The target is A-type ATP synthase subunit F, from Archaea.

Target sequence: MKIAAICDEDTAVGLKLAGVHEVYVPEDNIRELFNEVTMRDDVGVLFVTENIADYISREIKEYLLQQKDFPIVVEIPGKEKGKPEHMDHISLLIKRAVGVDIERKAL

Starting binder, the first template: GRRRIRRYRRRFRRFKRLLRRHFPRDAVEDAEDLFDTFIDYLEDDDDDEAEEYLRDALEEYREELDDDDDVENLAVYLILIFIFVMFQLDRNQ

The predicted pose of the binder on its target:
């Protein structure tokens, strides 16, 4: 069973140092990448940084509705340098699926 | 300081709830001792020792996973990865 991640470059360094080998740093096609990784049978855990999880929150929610045992999607902190251009204030209303921070408030 | 420790405890609590959905309670609770040890280093401002502790523990548990996975060892390894990533981001900001 493998551990994978979708994250920024700085987070990728930390994950690789921790022994996570399947680390993806996407510039585009993030939604497709998430769907591809979660369809695999050999991935037990998928780490996703919070900014990316916000961007793909719909895909994460749809994945959780499938009620698959694996992969477990885990949100971790990422580099907080600015918001990605494709994320806007509406993304603040979309809740993360697995590990949802229900304490976060809509702005 | 105390503010960062509260942040680590809050995030660990959320992560622990996630793990308990997928792993036996005993596996997750046995792994909590590693988090408490890490926090003890932070309370003493021993950040270099905390990093060495995490690196040594990560190496140990990764080797154990290669030998036929125990669910408890996997839960511990995931907790260590979570803590290590949070700590690396904190130190590098």
């Amino acid at each position: 069973m493998k551990i994978a991640a979708i994250c920024d470059e700085d987070t990728a360094v930390g994950l690789k140092l921790a022994g996570v080998h399947e680390v993806y740093v996407p510039e585009d096609n993030i939604r497709e990448l998430f769907n591809e990784v979660t369809m695999r049978d050999d991935v037990g855990v998928l780490f996703v940084t919070e900014n990316i999880a916000d961007y793909i929150s719909r895909e994460i929610k749809e994945y959780l509705l499938q009620q698959k045992d694996f992969p477990i999607v885990v949100e971790i902190p990422g580099k907080e340098k600015g918001k990605p251009e494709h994320m806007d204030h509406i993304s603040l209303l979309i809740k993360r699926a697995v590990g949802v921070d229900i304490e976060r408030k809509a702005l | 300081g105390r503010r960062r420790i509260r942040r680590y405890r809050r995030r660990f609590r959320r992560f622990k709830r996630l793990l308990r959905r997928h792993f036996p309670r005993d596996a997750v609770e046995d792994a909590e001792d590693l988090f408490d040890t890490f926090i003890d280093y932070l309370e003493d401002d021993d950040d270099d020792e905390a990093e060495e502790y995490l690196r040594d523990a990560l190496e140990e548990y990764r080797e154990e996973l290669d030998d036929d996975d125990d669910v408890e060892n996997l839960a511990v390894y995931l907790i260590l990865i979570f803590i290590f990533v949070m700590f690396q981001l904190d130190r590098n900001q």

Every structure and binding outcome described here comes from computation, and none from experiment.

## Candidate 1

R62Q+L89D is predicted to bind worse, and the template stands. In the template, binder Arg62 in helix 3 hydrogen-bonds to target His21 and the Gly19 backbone, while Leu89 in helix 4 rests on target Gly78. The candidate cannot be placed reliably, so its own contacts are unknown.

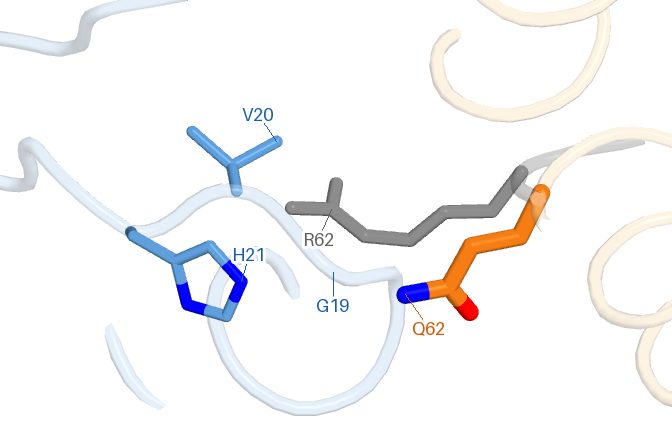
R62Q, overlaid on the template pose near target Gly19 and His21, with the old side chain gray, the new one orange and target residues blue. These views use one predicted model apiece and draw its polar contacts as dashes; some don't hold up in repeat predictions, and the text doesn't count them.

## Candidate 2

Q88F is predicted to bind far better and becomes the template. Binder Gln88 in helix 4 has no lasting partner, whereas phenylalanine lies against target Val13, Gly14 and Leu17. Glycine's lack of a side chain probably leaves room for the ring to cover this nonpolar helical surface. Binder Leu89 also gains target Asp10.

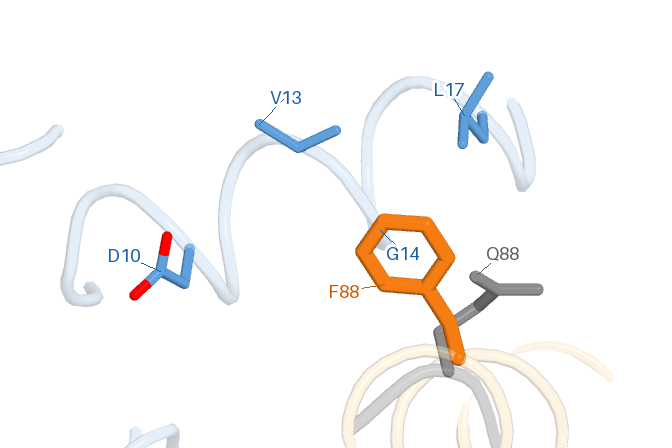
Q88F beside target Val13, Gly14 and Leu17.

## Candidate 3

The predicted effect of L89M is strongly negative, and the swap is dropped. Like leucine, the binder's methionine touches target Asp10 and Lys79, but it trades Gly78 for Thr11. A longer, more flexible chain may fit poorly, though this small shift hardly explains so large a loss.

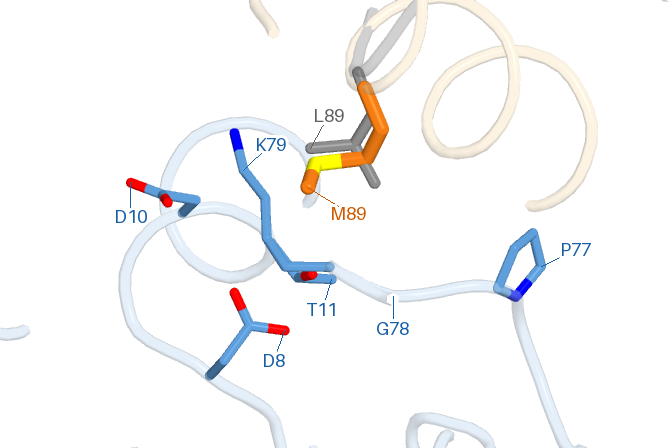
L89M among target Asp10, Thr11, Gly78 and Lys79.

## Candidate 4

F23Q+R55Y+F88E is computed to be very unfavorable and is discarded, with no dependable model of the complex. It removes the binder rings that meet target Ile72 (Phe23) and the Val13 patch (Phe88); binder Arg55 has no regular partner. Polar replacements plausibly suit neither nonpolar site.

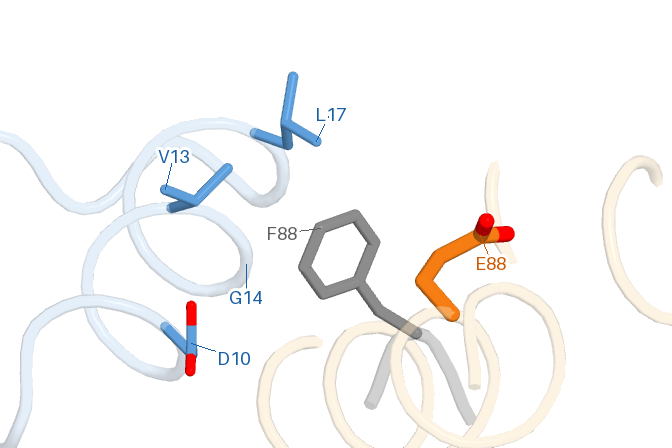
F88E, overlaid on the template pose near target Val13, Gly14 and Leu17.

## Candidate 5

R11E+D40E+L78A is predicted to bind more tightly, and all three swaps enter the template. Binder position 11 in helix 1 keeps target Pro77 but loses its salt bridge to Glu50, while position 40 stays off the interface. In helix 4, Ala78 keeps target Val45 and releases Phe47.

Binder Leu74 now reaches target Ile3 and Gly44, and binder Arg7 hydrogen-bonds to the backbone of target Gly78, which Leu89 leaves. The smaller alanine may let the helix settle differently, but no swap is tested alone.

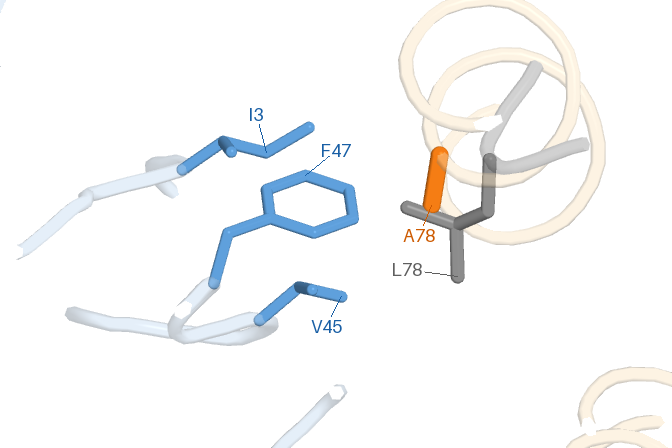
L78A facing target Ile3, Val45 and Phe47.

## Candidate 6

With F15Y+R55K the predicted effect is negative, so neither is kept. Binder position 15 in helix 1 still meets target Val74, position 55 loses a faint touch on target Leu17, and Leu89 loses target Lys79. Tyrosine's hydroxyl may be unwelcome beside a nonpolar strand.

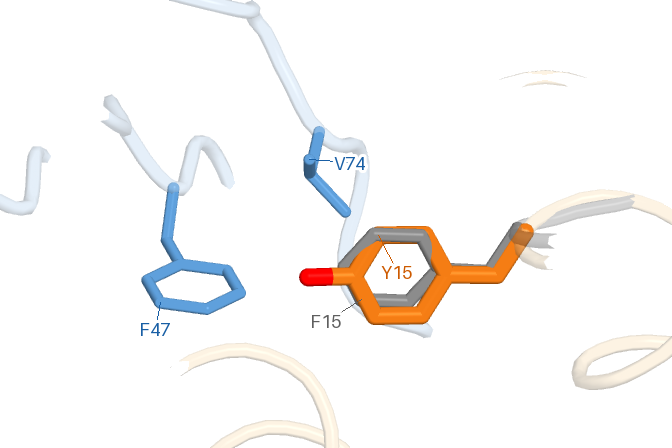
F15Y near target Phe47 and Val74.

## Candidate 7

E11R+A78L+F88Q, which restores three starting residues, is predicted to bind far more weakly and is set aside. Binder Arg11 and Leu78 recover target Glu50 and Phe47, respectively. However, Gln88 abandons the target's Val13 patch, and the contacts gained by binder Arg7 and Leu74 disappear. The recovered salt bridge apparently cannot offset these losses.

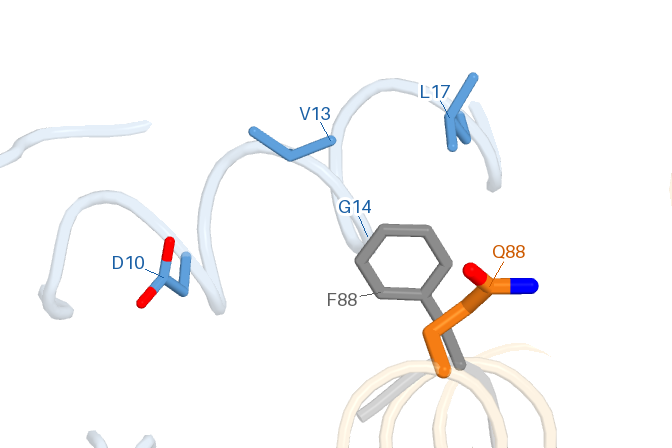
F88Q beside target Val13, Gly14 and Leu17.

## Candidate 8

F15L+I79A is computed to be favorable and gives the new template. Binder Leu15 meets target Val74 just as phenylalanine does, and position 79 in helix 4 has no persistent partner before or after. Smaller side chains may ease the fit, but the contacts neither explain the gain nor assign it to one swap.

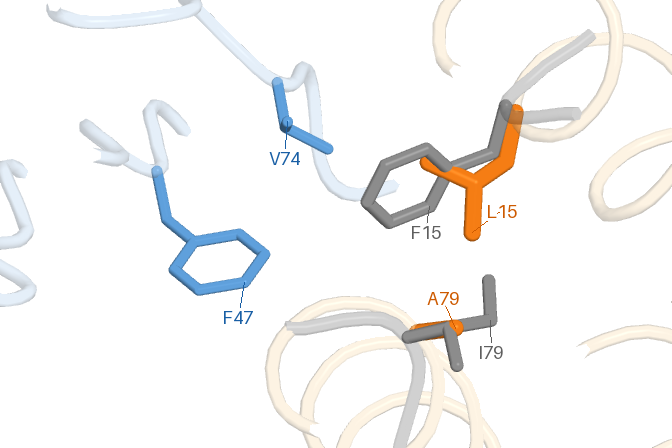
F15L+I79A with target Phe47 and Val74.

## Candidate 9

R62Q+F84Y leaves predicted binding about the same and is not adopted. Binder Tyr84 in helix 4 keeps phenylalanine's hold on target Leu17 and Ala18. Arg62 by now only grazes the target, as does glutamine. Binder Leu74 gains target Met1, while Arg14 loses its salt bridge to target Glu50. Tolerance of R62Q here casts suspicion on L89D in candidate 1, although the templates differ.

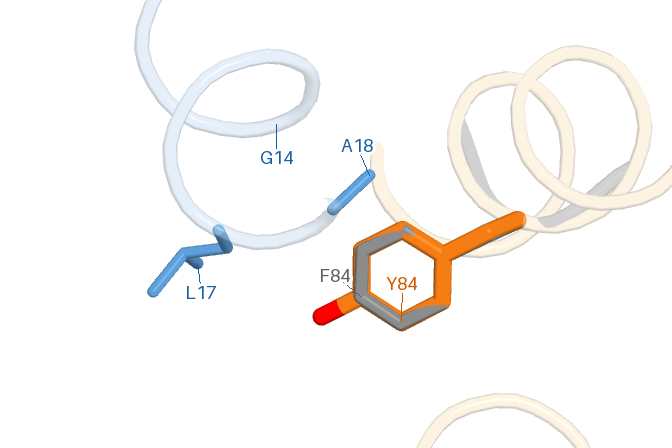
F84Y beside target Gly14, Leu17 and Ala18.

## Candidate 10

I81T+F84Y is computed to be neutral, so the template stays. Binder Thr81 in helix 4 retains target Ala18 and Phe47 but loses Val20. Meanwhile binder Tyr84 adds target Gly14, and Phe82 adds target Phe47. Threonine, branched like isoleucine, seems able to fill enough of this nonpolar site.

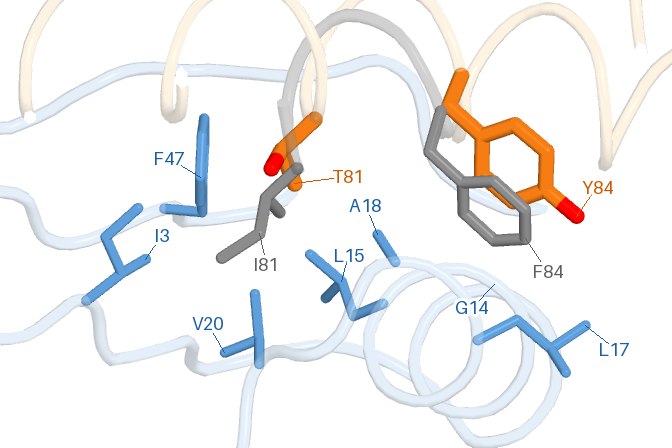
I81T+F84Y among target Gly14, Leu17, Ala18, Val20 and Phe47.

## Candidate 11

No real change is predicted for E29D+R55E+F84Y, which is not retained. Binder position 29 in helix 2 stays clear of the target, Glu55 gives up a marginal touch on target Leu17, and Tyr84 preserves the ring's contacts. Target Glu50 loses both the attraction of binder Arg14 and the repulsion of Glu11, which may cancel.

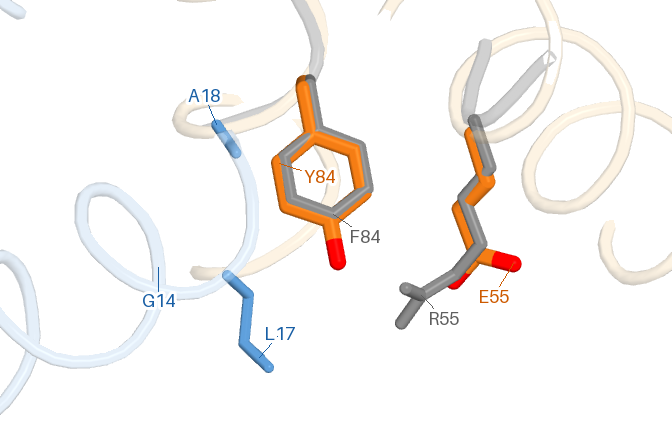
F84Y+R55E near target Gly14, Leu17 and Ala18.

## Candidate 12

E11N+L89V is predicted to bind about as well as the template, which remains. Binder Asn11 keeps target Pro77 without placing a negative charge near Glu50. The shorter Val89 merely brushes target Asp10, Thr11 and Lys79. Either both changes are minor, or relieved repulsion balances looser packing.

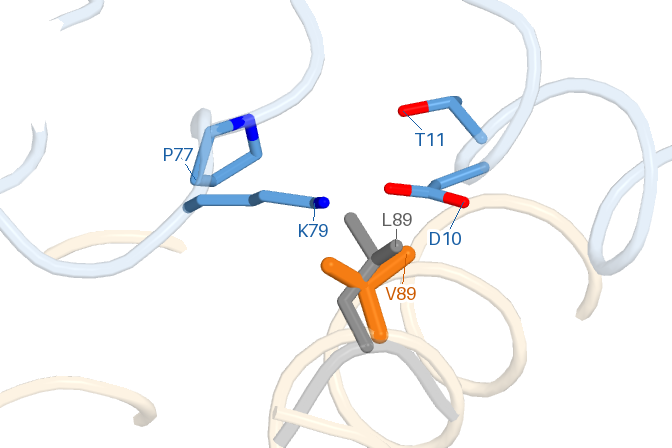
L89V near target Asp10, Thr11 and Lys79.

## Candidate 13

The predicted effect of D69N+Q93K is negligible, and neither carries forward. Binder loop residue 69 loses its hydrogen bond to the target Met1 backbone, and terminal residue 93 loses a slight contact with target Glu80. These peripheral interactions appear dispensable.

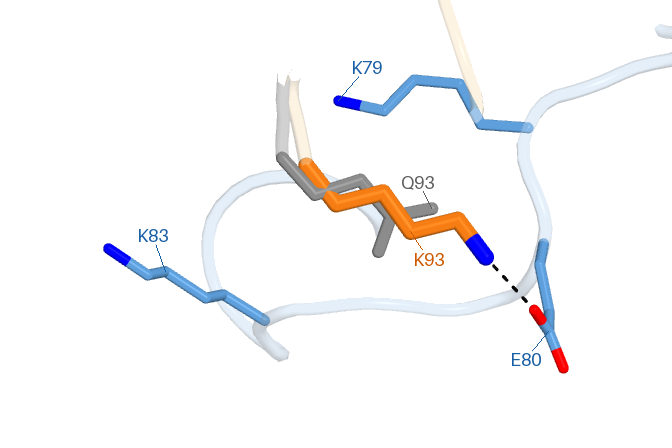
Q93K near target Lys79, Glu80 and Lys83.

## Candidate 14

R14M+L74F+Q93E makes little predicted difference and is passed over. Binder Phe74 extends leucine's contacts with target Ile3, Gly44 and Val45 to Met1 and Lys2, but Ala78 loses target Val45. Binder Met14 cannot form the salt bridge to target Glu50, Glu11 no longer lies near that charge, and Glu93 skims target Lys79 instead of Glu80. Gains and losses may offset each other.

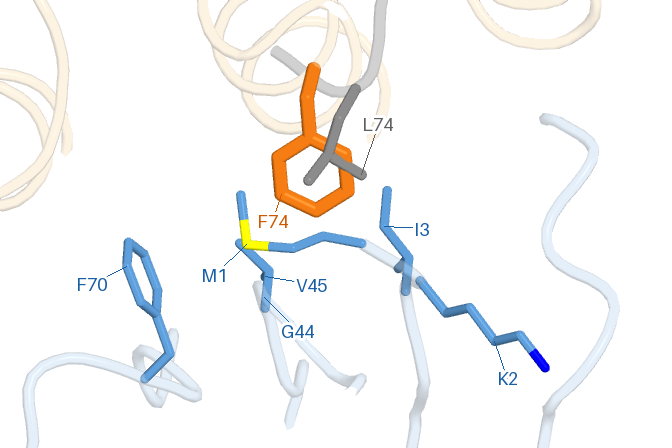
L74F against target Met1, Lys2, Ile3, Gly44 and Val45.

## Candidate 15

F84Y alone is computed to be neutral, and the template keeps phenylalanine. Either binder ring covers target Leu17 and Ala18, suggesting that the hydroxyl is tolerated but adds nothing. Binder Glu11 and Arg14 again disengage from target Glu50.

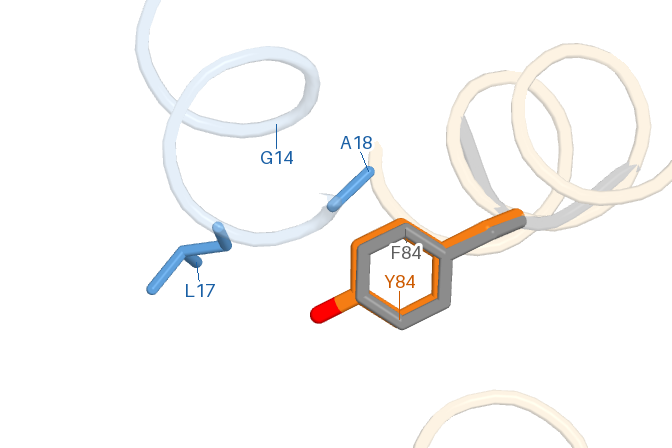
F84Y next to target Gly14, Leu17 and Ala18.

## Candidate 16

Predicted binding holds level with L65F, which is not taken up. Unlike leucine, the larger binder Phe65 in helix 3 reaches target Met1, while Arg14 loses target Glu50. Contact with a chain terminus, often mobile, may be worth little.

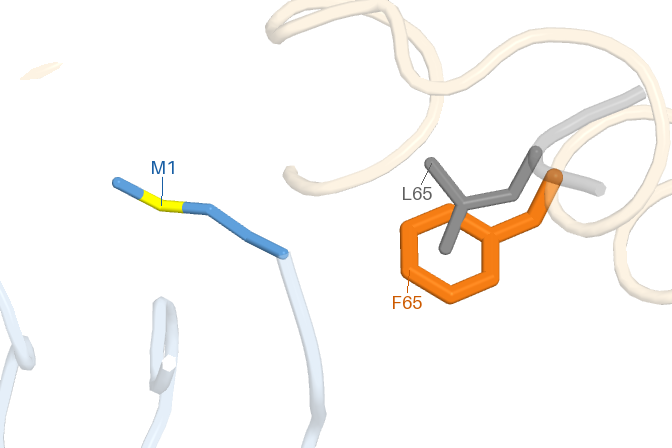
L65F beside target Met1.

## Candidate 17

E11V+H22W+I81K is predicted to bind much worse and is rejected. No trustworthy arrangement of the complex emerges. In the template, binder Glu11 meets target Pro77, His22 meets target Ile72, and Ile81 sits among target Ala18, Val20 and Phe47. Burying lysine's charge there is a likely cause, though the bulky tryptophan could also interfere.

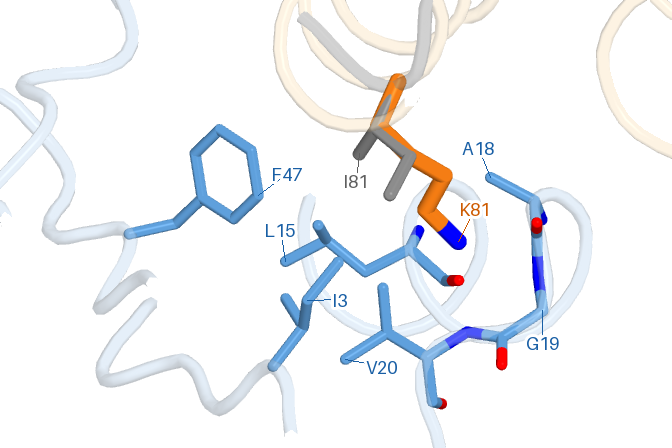
I81K, overlaid on the template pose among target Ala18, Val20 and Phe47.

## Candidate 18

For R62E+F82L+F84H, the predicted effect is strongly negative, and the template is unchanged. Binder Leu82 exchanges target Val74 and Pro77 for Ile76. Binder His84 hydrogen-bonds to the target Gly14 backbone and keeps Ala18, but loses Leu17. Binder Ile81 loses target Ala18, Leu89 regains target Gly78, and Glu62 remains marginal. The new hydrogen bond seemingly cannot repay the lost nonpolar contact.

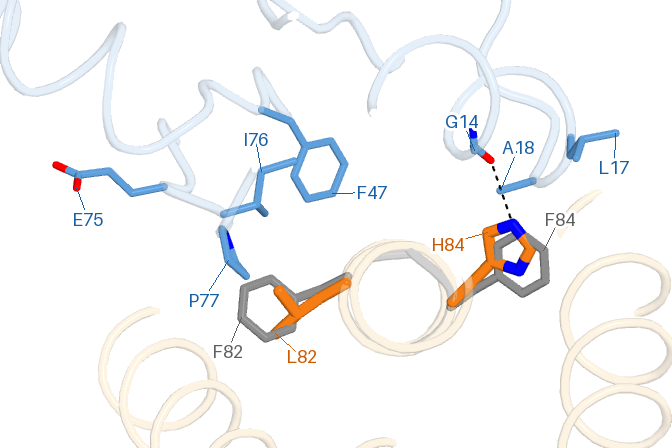
F84H+F82L with target Gly14, Leu17, Ala18, Ile76 and Pro77.

## What the predictions favor

The best design is candidate 8, which carries R11E+F15L+D40E+L78A+I79A+Q88F and is predicted to bind far better than the start.

Final sequence: GRRRIRRYRREFRRLKRLLRRHFPRDAVEDAEDLFDTFIEYLEDDDDDEAEEYLRDALEEYREELDDDDDVENLAVYAALIFIFVMFFLDRNQ

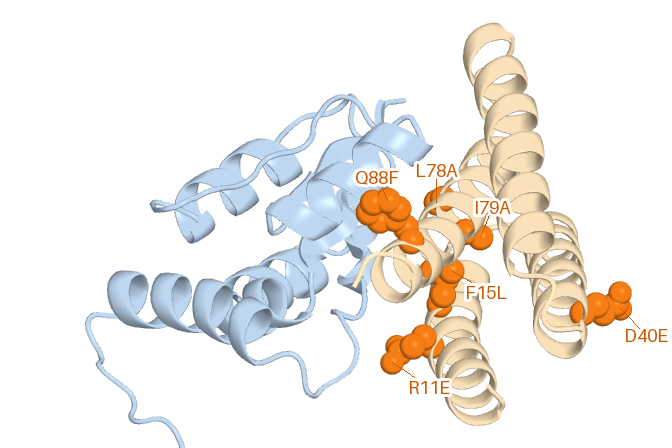
The final complex, with the target pale blue, the binder pale orange and side chains that differ from the start as orange spheres.

The predictions favor a largely nonpolar interface carried by binder helix 4. The clearest gain is phenylalanine at binder position 88, over target Val13, Gly14 and Leu17. Position 84 takes phenylalanine or tyrosine against target Leu17 and Ala18, and position 81 takes an uncharged, branched residue toward target Ala18 and Phe47. Binder Phe82, on target Val74 and Pro77, and Leu89, by target Asp10 and Lys79, are worth keeping.

Binder Leu15, Leu18, His22 and Phe23 cover the target strand bearing Ile72 and Val74. Smaller residues at binder positions 15, 78 and 79 accompany predicted gains, though only in combinations. Salt bridges to target Glu50 and extra contacts at the edges show no clear benefit.

Methionine at binder position 89 is disfavored on its own. On the weaker evidence of combined swaps, the predictions also advise against charges at 81, 88 or 89, tyrosine at 15, and giving up the large nonpolar rings at 23, 82 and 84.